# Shaping a nanobody for dynein light chain roadblock

The target is roadblock, a small eukaryotic light chain of the dynein motor. Its site spans a sheet of strands, a neighbouring helix and nearby loops.

Target sequence: MAEVEERIARIKNHKGVKGLLIVDENGKFLRSTMSSSGNDTAPKQYAQKVTELAKKARSVVRDIDPLNDLTFFRVRSKRQEIMVAPDKNLFLIVIQQPQEDNE

Starting nanobody: QVQLVESGGALVQPGGSLRLSCAASGFTYKILLVRWYRQAPGKEREWVAGMLSIGGQTSYEDSVKGRFTISRDDARNTVYLQMNSLKPEDTAVYYCNVLSLGEYWGQGTQVTVSS

Backbone model:
């Protein structure tokens, strides 16, 4: 459908990005633009696991300094990079290829 | 209510520079992705540049790479496109595009490069 093709085109207009996820505090999808990745049906696993990690990271930041708050974190692995930003009751999640020019 | 207002379009000579602005207001949730598109008369709208709000990664269409720079001022909630070494081929209406929970477009600003 045109709606799906439009979402795919949006991702291709930002090179290196494999997926964009917007999830609530329970890891439920509000938007998901995961590119096809072969046999991987992983958007649900990303949402659940990344939400758990984001909540912990936010808790750590707030526990160390109650006047502070988490704004952003990045997890780089061998095959991908996951970036997370809290926004009110949501988490914004970007999954992308590791940066080659980030030296 | 969500609003995107572009400004800065003008008539300039080849080799000149312009800075386009896109003022964003009324967003309930953070902006995830900001992009600039352009549309020349009789042509399809084409992507020019993009920036992820988290991480700040930028990307550019090949014909503008090295000449155009996308940037953002979080305090003013404004996105910029710095355009240097302008060519007649850059003549177009430039549109600001924002992805949040929804996708939003500005009204466009005209850039004309001619001698």
């Amino acid at each position: 459908m045109a709606e799906v093709e439009e979402r795919i085109a949006r991702i291709k207009n930002h090179k290196g990005v494999k997926g964009l996820l917007i999830v609530d505090e329970n890891g439920k999808f509000l938007r998901s633009t995961m590119s096809s990745s072969g046999n991987d049906t992983a958007p649900k696993q990303y949402a659940q696991k990344v939400t758990e990690l984001a909540k912990k990271a936010r808790s750590v930041v707030r526990d160390i300094d109650p006047l502070n708050d988490l704004t952003f974190f990045r997890v780089r692995s061998k095959r991908q990079e996951i970036m997370v930003a809290p926004d009110k009751n949501l988490f914004l999640i970007v999954i992308q290829q590791p940066q080659e020019d980030n030296e | 209510q969500v609003q995107l207002v572009e400004s800065g379009g003008a008539l300039v000579q080849p080799g000149g520079s312009l800075r386009l602005s896109c003022a964003a207001s009324g967003f309930t949730y953070k902006i995830l992705l900001v992009r600039w598109y352009r549309q020349a008369p009789g042509k399809e709208r084409e992507w020019v540049a993009g920036m992820l709000s988290i991480g700040g990664q930028t990307s550019y269409e090949d014909s503008v790479k090295g000449r155009f720079t996308i940037s953002r001022d979080d305090a003013r909630n404004t996105v910029y496109l710095q355009m240097n070494s302008l060519k007649p081929e850059d003549t177009a209406v430039y549109y600001c595009n924002v992805l949040s929970l929804g996708e939003y477009w500005g009204q466009g600003t005209q850039v004309t490069v001619s001698s």

Nothing here is measured: structures and binding outcomes alike are computational predictions. Residues are numbered sequentially along each chain, without an antibody numbering scheme. Each round makes swaps in the working design, the best nanobody so far.

## Round 1

Problem: What does L33P/G55N/Q57D do across CDR1 and CDR2?

Solution: Predicted binding is reduced. Neither version has a reliable pose, so contacts cannot say why. The starting sequence remains the working design.

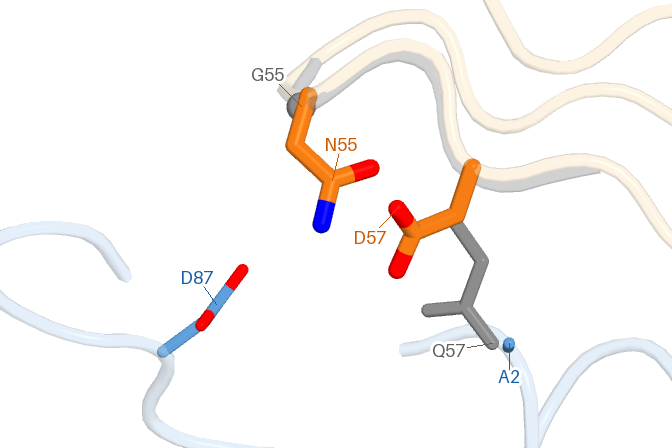
Q57D and G55N with target Ala2 and Asp87, the old binder overlaid on the new pose (old side chains gray, new orange, target blue). Throughout, dashed lines are the polar contacts of just the one model drawn; the text goes by what most predictions agree on, which may be fewer bonds.

## Round 2

Problem: Does S100D, adding negative charge to CDR3, help?

Solution: It is expected to hurt, and is dropped. With the nanobody's placement uncertain, no target residue can be blamed.

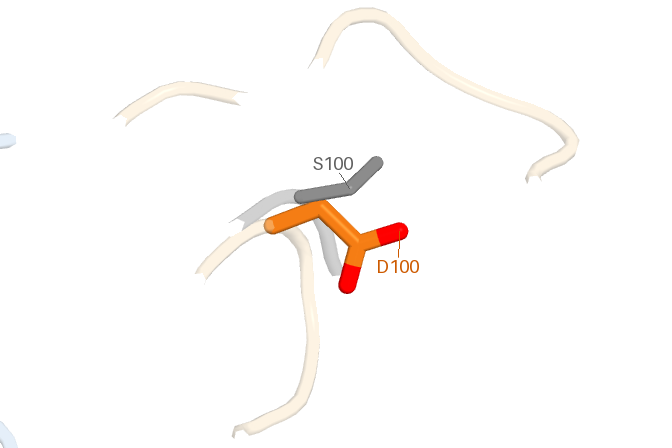
S100D, with no target residue close enough to draw.

## Round 3

Problem: What does one methyl group, G50A, change in CDR2?

Solution: Predicted binding is essentially unchanged, and the pose is still unsettled. Gly50 stays.

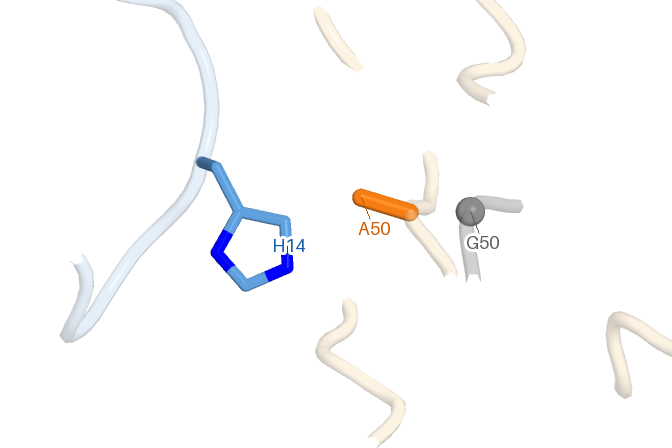
G50A with target His14.

## Round 4

Problem: How does R35P fare in CDR1?

Solution: It reduces predicted binding and is discarded. Proline removes a charge and a backbone hydrogen-bond donor, but no dependable pose shows whether either matters.

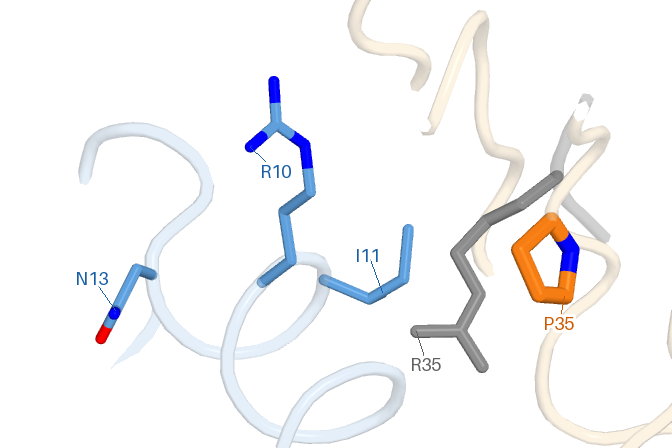
R35P with target Arg10, Ile11 and Asn13.

## Round 5

Problem: What about Y29Q/L33M in CDR1, together with L101I in CDR3?

Solution: The trio is expected to hurt and is set aside. The pose remains uncertain, and no swap can be singled out.

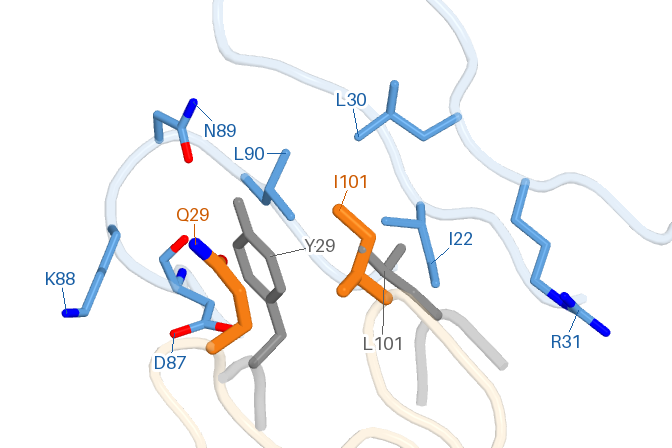
Y29Q and L101I with target Ile22, Leu30, Asp87 and Lys88.

## Round 6

Problem: Does G55A matter in CDR2?

Solution: Predicted binding is improved. A credible pose appears, with Ala55 grazing the target's Arg74 and Met83. Such light contact explains little; alanine may also steady the loop. The swap is kept.

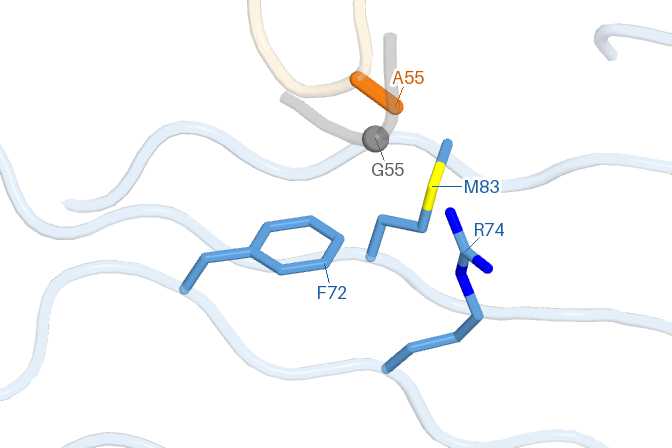
G55A with target Phe72, Arg74 and Met83.

## Round 7

Problem: What happens when L32I/L52I moves a side-chain branch in both CDR1 and CDR2?

Solution: Predicted binding is greatly improved, and both are kept. Ile32 adds the target's Leu20 to leucine's partners, Ile22 and Leu92. Ile52 retains target Val94 and gains Val17 and Met83. Binder Arg35 and Trp47 also reach target His14, though Tyr29 loses a hydrogen bond. Isoleucine's shape probably suits these greasy strands, but the credit is shared.

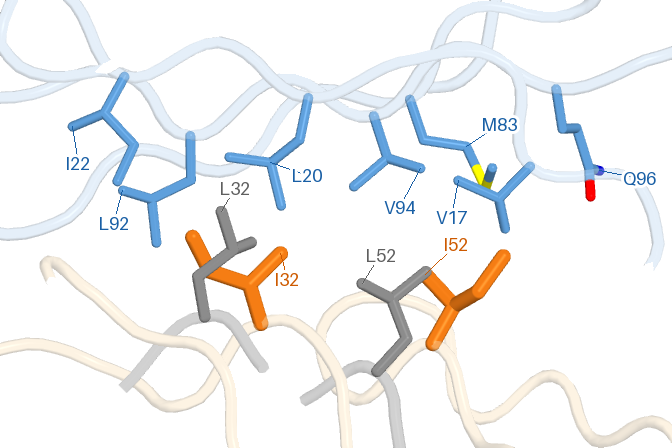
L52I and L32I with target Val17, Leu20, Ile22, Met83, Leu92 and Val94.

## Round 8

Problem: What do the rings of A55H/S100W do in CDR2 and CDR3?

Solution: They are expected to hurt badly and are dropped. Ala55 sat against the target's Phe72, while Ser100 brushed Ile22 and Arg31; now no trustworthy pose remains. Either ring could be too bulky.

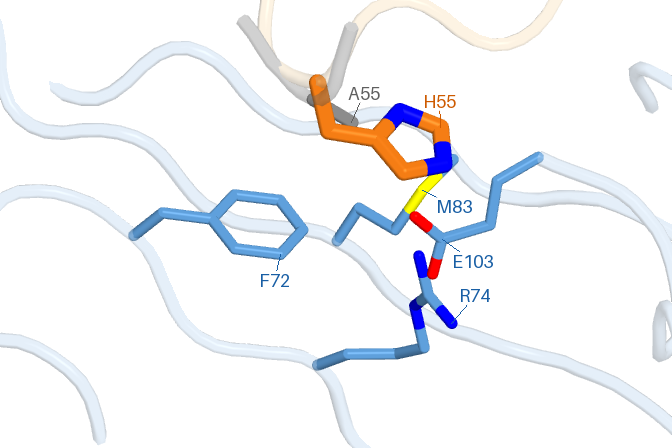
A55H with target Phe72, Arg74 and Met83.

## Round 9

Problem: What does L101I do alone in CDR3?

Solution: Predicted binding barely moves. Isoleucine still touches the target's Leu30 but gives up Ile22 and a backbone hydrogen bond to Arg31, losses that surprisingly do not register. Leu101 stays.

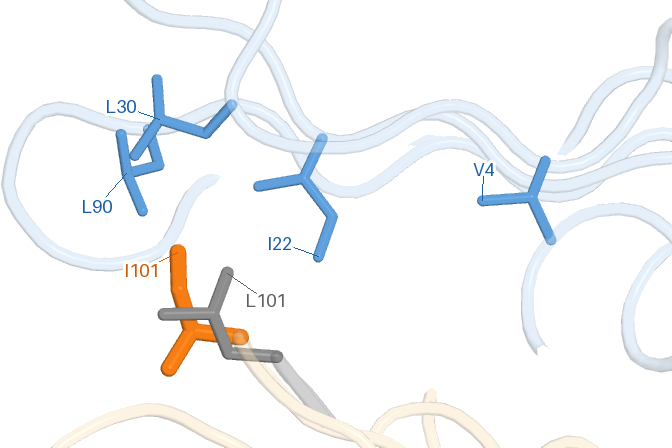
L101I with target Ile22, Leu30 and Leu90.

## Round 10

Problem: How does I32P/A55G/Q57N affect CDR1 and CDR2?

Solution: Predicted binding is sharply reduced, so all are discarded. The pose becomes unreliable, putting in doubt Ile32's hydrophobic contacts, Ala55's contact with target Phe72, and Gln57's hydrogen bonds to target Arg74 and Gln96. Any of these could matter.

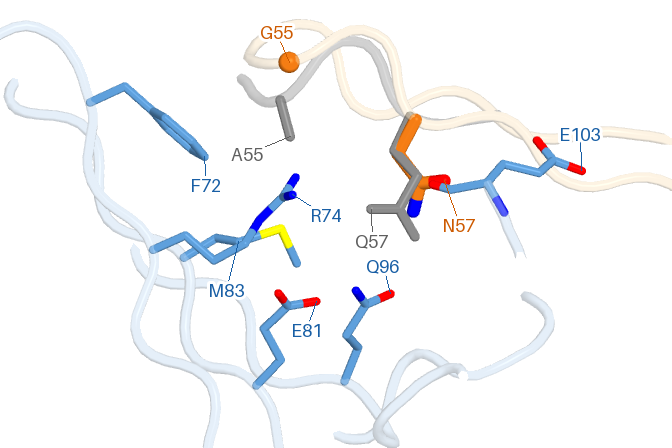
Q57N and A55G overlaid on the earlier pose, with target Phe72, Arg74 and Gln96.

## Round 11

Problem: And A55G by itself?

Solution: It too greatly reduces predicted binding, leaving no reliable pose. This swap alone could account for the previous result. The methyl against target Phe72, or alanine's stiffer backbone, seems important. Ala55 stays.

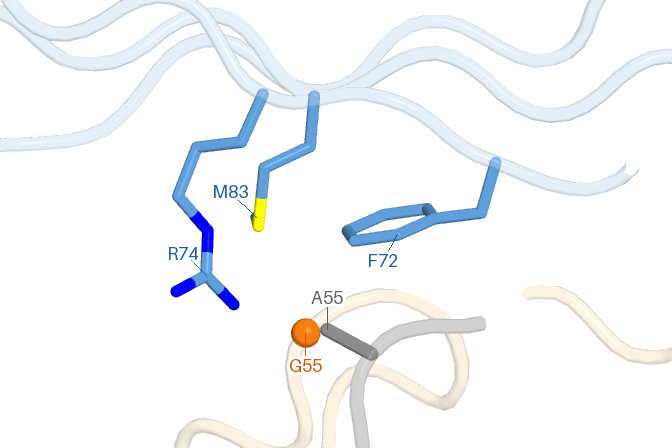
A55G with target Phe72, Arg74 and Met83.

## Round 12

Problem: What does a longer, polar side chain, G50Q, do in CDR2?

Solution: It is expected to hurt. Glycine skimmed the target's His14; glutamine also grazes Lys15 and Val17. Meanwhile binder Leu33 and Arg35 leave His14, and Trp47 leaves target Asn13. Since alanine was tolerated earlier, crowding is plausible. Gly50 stays.

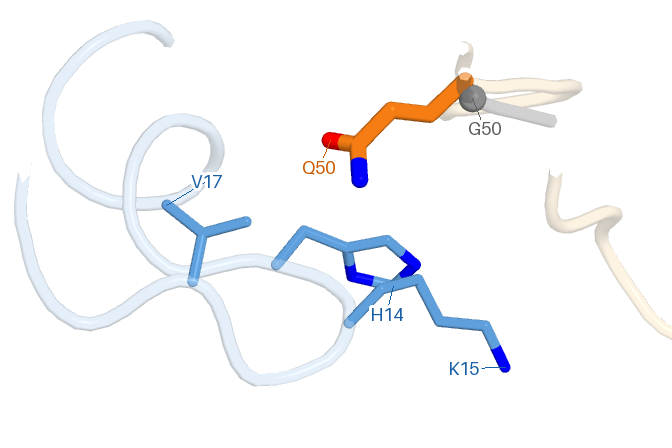
G50Q with target His14, Lys15 and Val17.

## Round 13

Problem: How does Y29H, a change of ring, play out in CDR1?

Solution: Predicted binding is improved, and His29 is adopted. Like tyrosine, it rests on the target's Asp87, Lys88 and Leu90, but it adds a hydrogen bond to Asp87. That probably outweighs binder Leu101's lost contact with target Leu30.

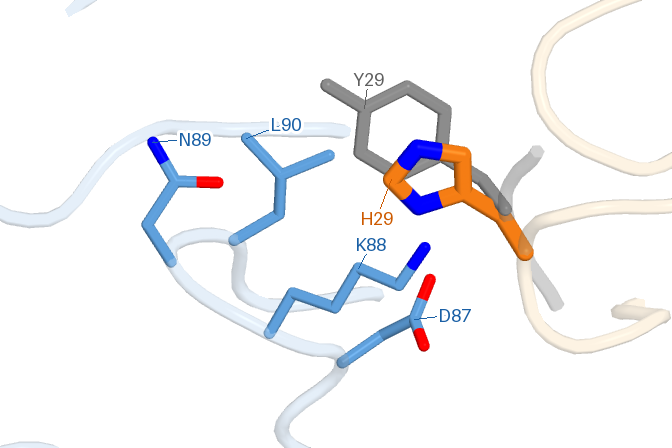
Y29H with target Asp87, Lys88 and Leu90.

## Round 14

Problem: What follows from K30I in CDR1 plus S59N in CDR2?

Solution: The pair is expected to hurt severely and is dropped. Ile30 keeps lysine's contacts with target Asp87 and Leu92 but cannot hydrogen-bond to the backbone of Pro86. Asn59 trades serine's bond to target His14 for one to Lys15's backbone, and binder Lys65 nears that like-charged lysine. The causes cannot be separated.

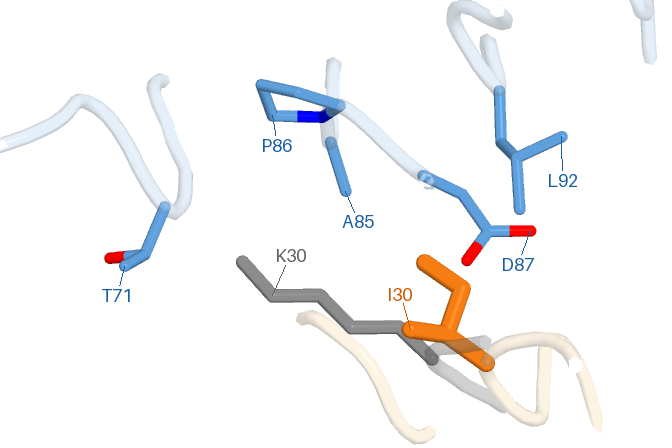
K30I with target Pro86, Asp87 and Leu92.

## Round 15

Problem: Does G102A make a difference in CDR3?

Solution: Predicted binding is about the same. Both residues merely brush the target's Arg31, so the methyl seems to add little. Gly102 stays.

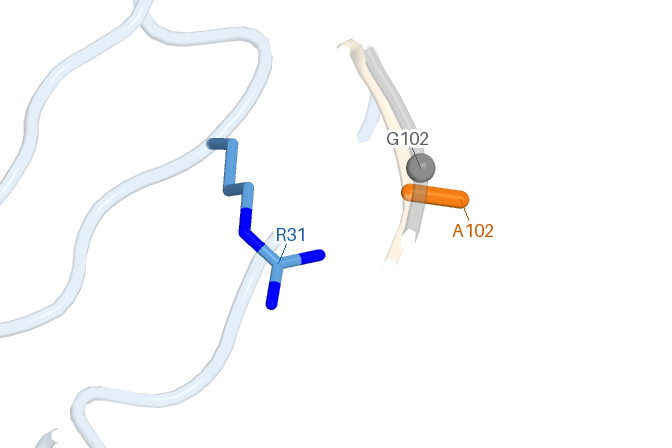
G102A with target Arg31.

## Round 16

Problem: What if I52V shrinks a CDR2 residue while G102Y/E103W enlarges CDR3?

Solution: Predicted binding is much reduced, and none is kept. Tyr102 hydrogen-bonds to target Arg31 and reaches Val4 and Glu6, while Trp103 meets Glu5, Ile8 and Leu20. However, Val52 loses target Val17, and binder Ile32 loses Leu20. The new contacts may come at the expense of more valuable central packing.

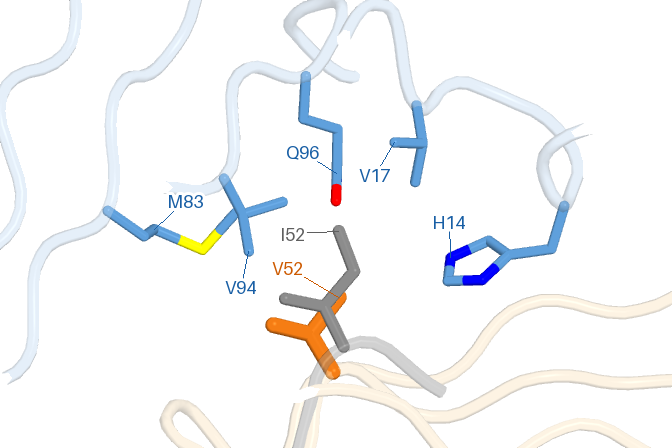
I52V with target Val17, Met83 and Val94.

## Round 17

Problem: How does T28E/Q57D/L99I, one swap per CDR, fare?

Solution: Predicted binding is improved, and all three are carried forward. Asp57 turns glutamine's hydrogen bond with target Arg74 into a salt bridge and keeps the bond to Gln96, despite like-charged Glu81 nearby. Glu28 preserves a backbone bond to target Lys88, while Ile99 loosens contact with Leu20. Binder Ile52 also gains target Gln96. The salt bridge is a plausible contributor, though never isolated.

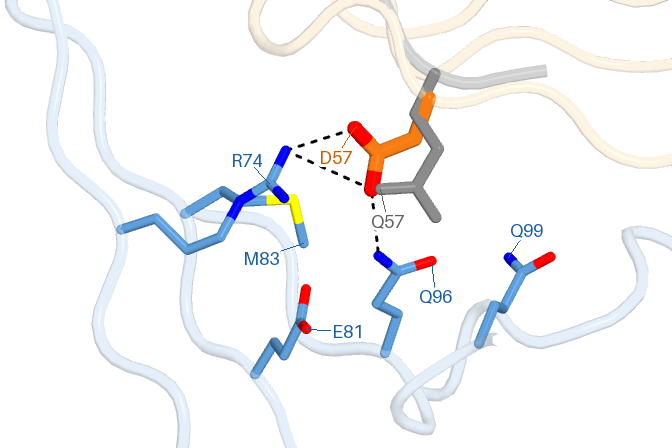
Q57D with target Arg74, Glu81 and Gln96.

## Round 18

Problem: What does a longer hydrophobic side chain, A55M, do in CDR2?

Solution: It is expected to hurt greatly. Methionine adds the target's Arg74 to alanine's partners, Phe72 and Met83, but binder Leu33 and Arg35 lose target His14, and Ile52 loses Gln96. Its bulk may shift the whole nanobody. Ala55 stays.

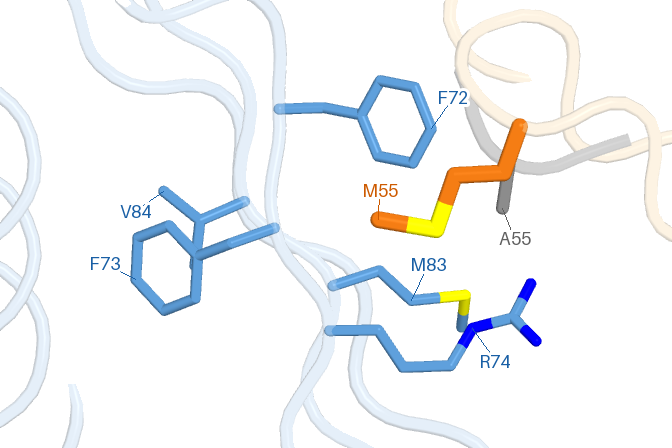
A55M with target Phe72, Arg74 and Met83.

## What this target wants

The best design comes from round 17 and carries T28E/Y29H/L32I/L52I/G55A/Q57D/L99I. Its predicted binding is far better than the start's, with a confidently modelled interface.

Final nanobody: QVQLVESGGALVQPGGSLRLSCAASGFEHKIILVRWYRQAPGKEREWVAGMISIAGDTSYEDSVKGRFTISRDDARNTVYLQMNSLKPEDTAVYYCNVISLGEYWGQGTQVTVSS

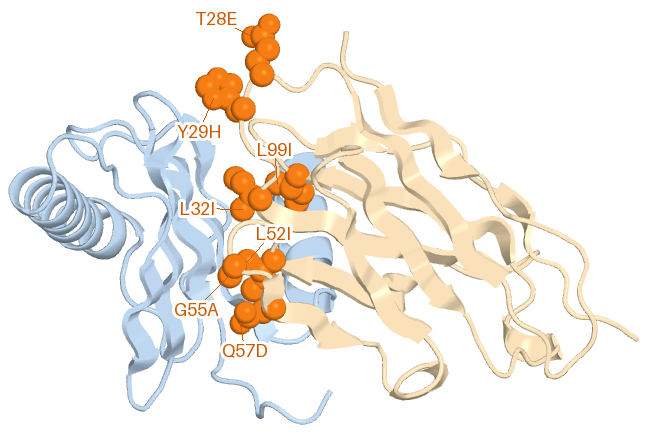
The final complex, target pale blue and binder pale orange, with side chains changed from the start as orange spheres.

The predictions favor a closely fitted hydrophobic centre: binder Ile32 on the target's Leu20, Ile22 and Leu92, and Ile52 on Val17, Met83 and Val94. At binder position 55, beside target Phe72, they favor alanine over both glycine and methionine.

Around that centre, they favor matched polar groups: binder His29 and Lys30 at the target's Pro86 and Asp87, and Asp57 at Arg74. The final model also pairs binder Asp62 with target Lys15 and Glu103 with Arg10, though neither pair is tested alone.

They favor keeping position 50 small and preserving the packing of binder Leu33, Arg35 and Trp47 on target His14. Avoid proline at binder position 35, aspartate at 100, and bulk that gains local contacts while loosening established ones.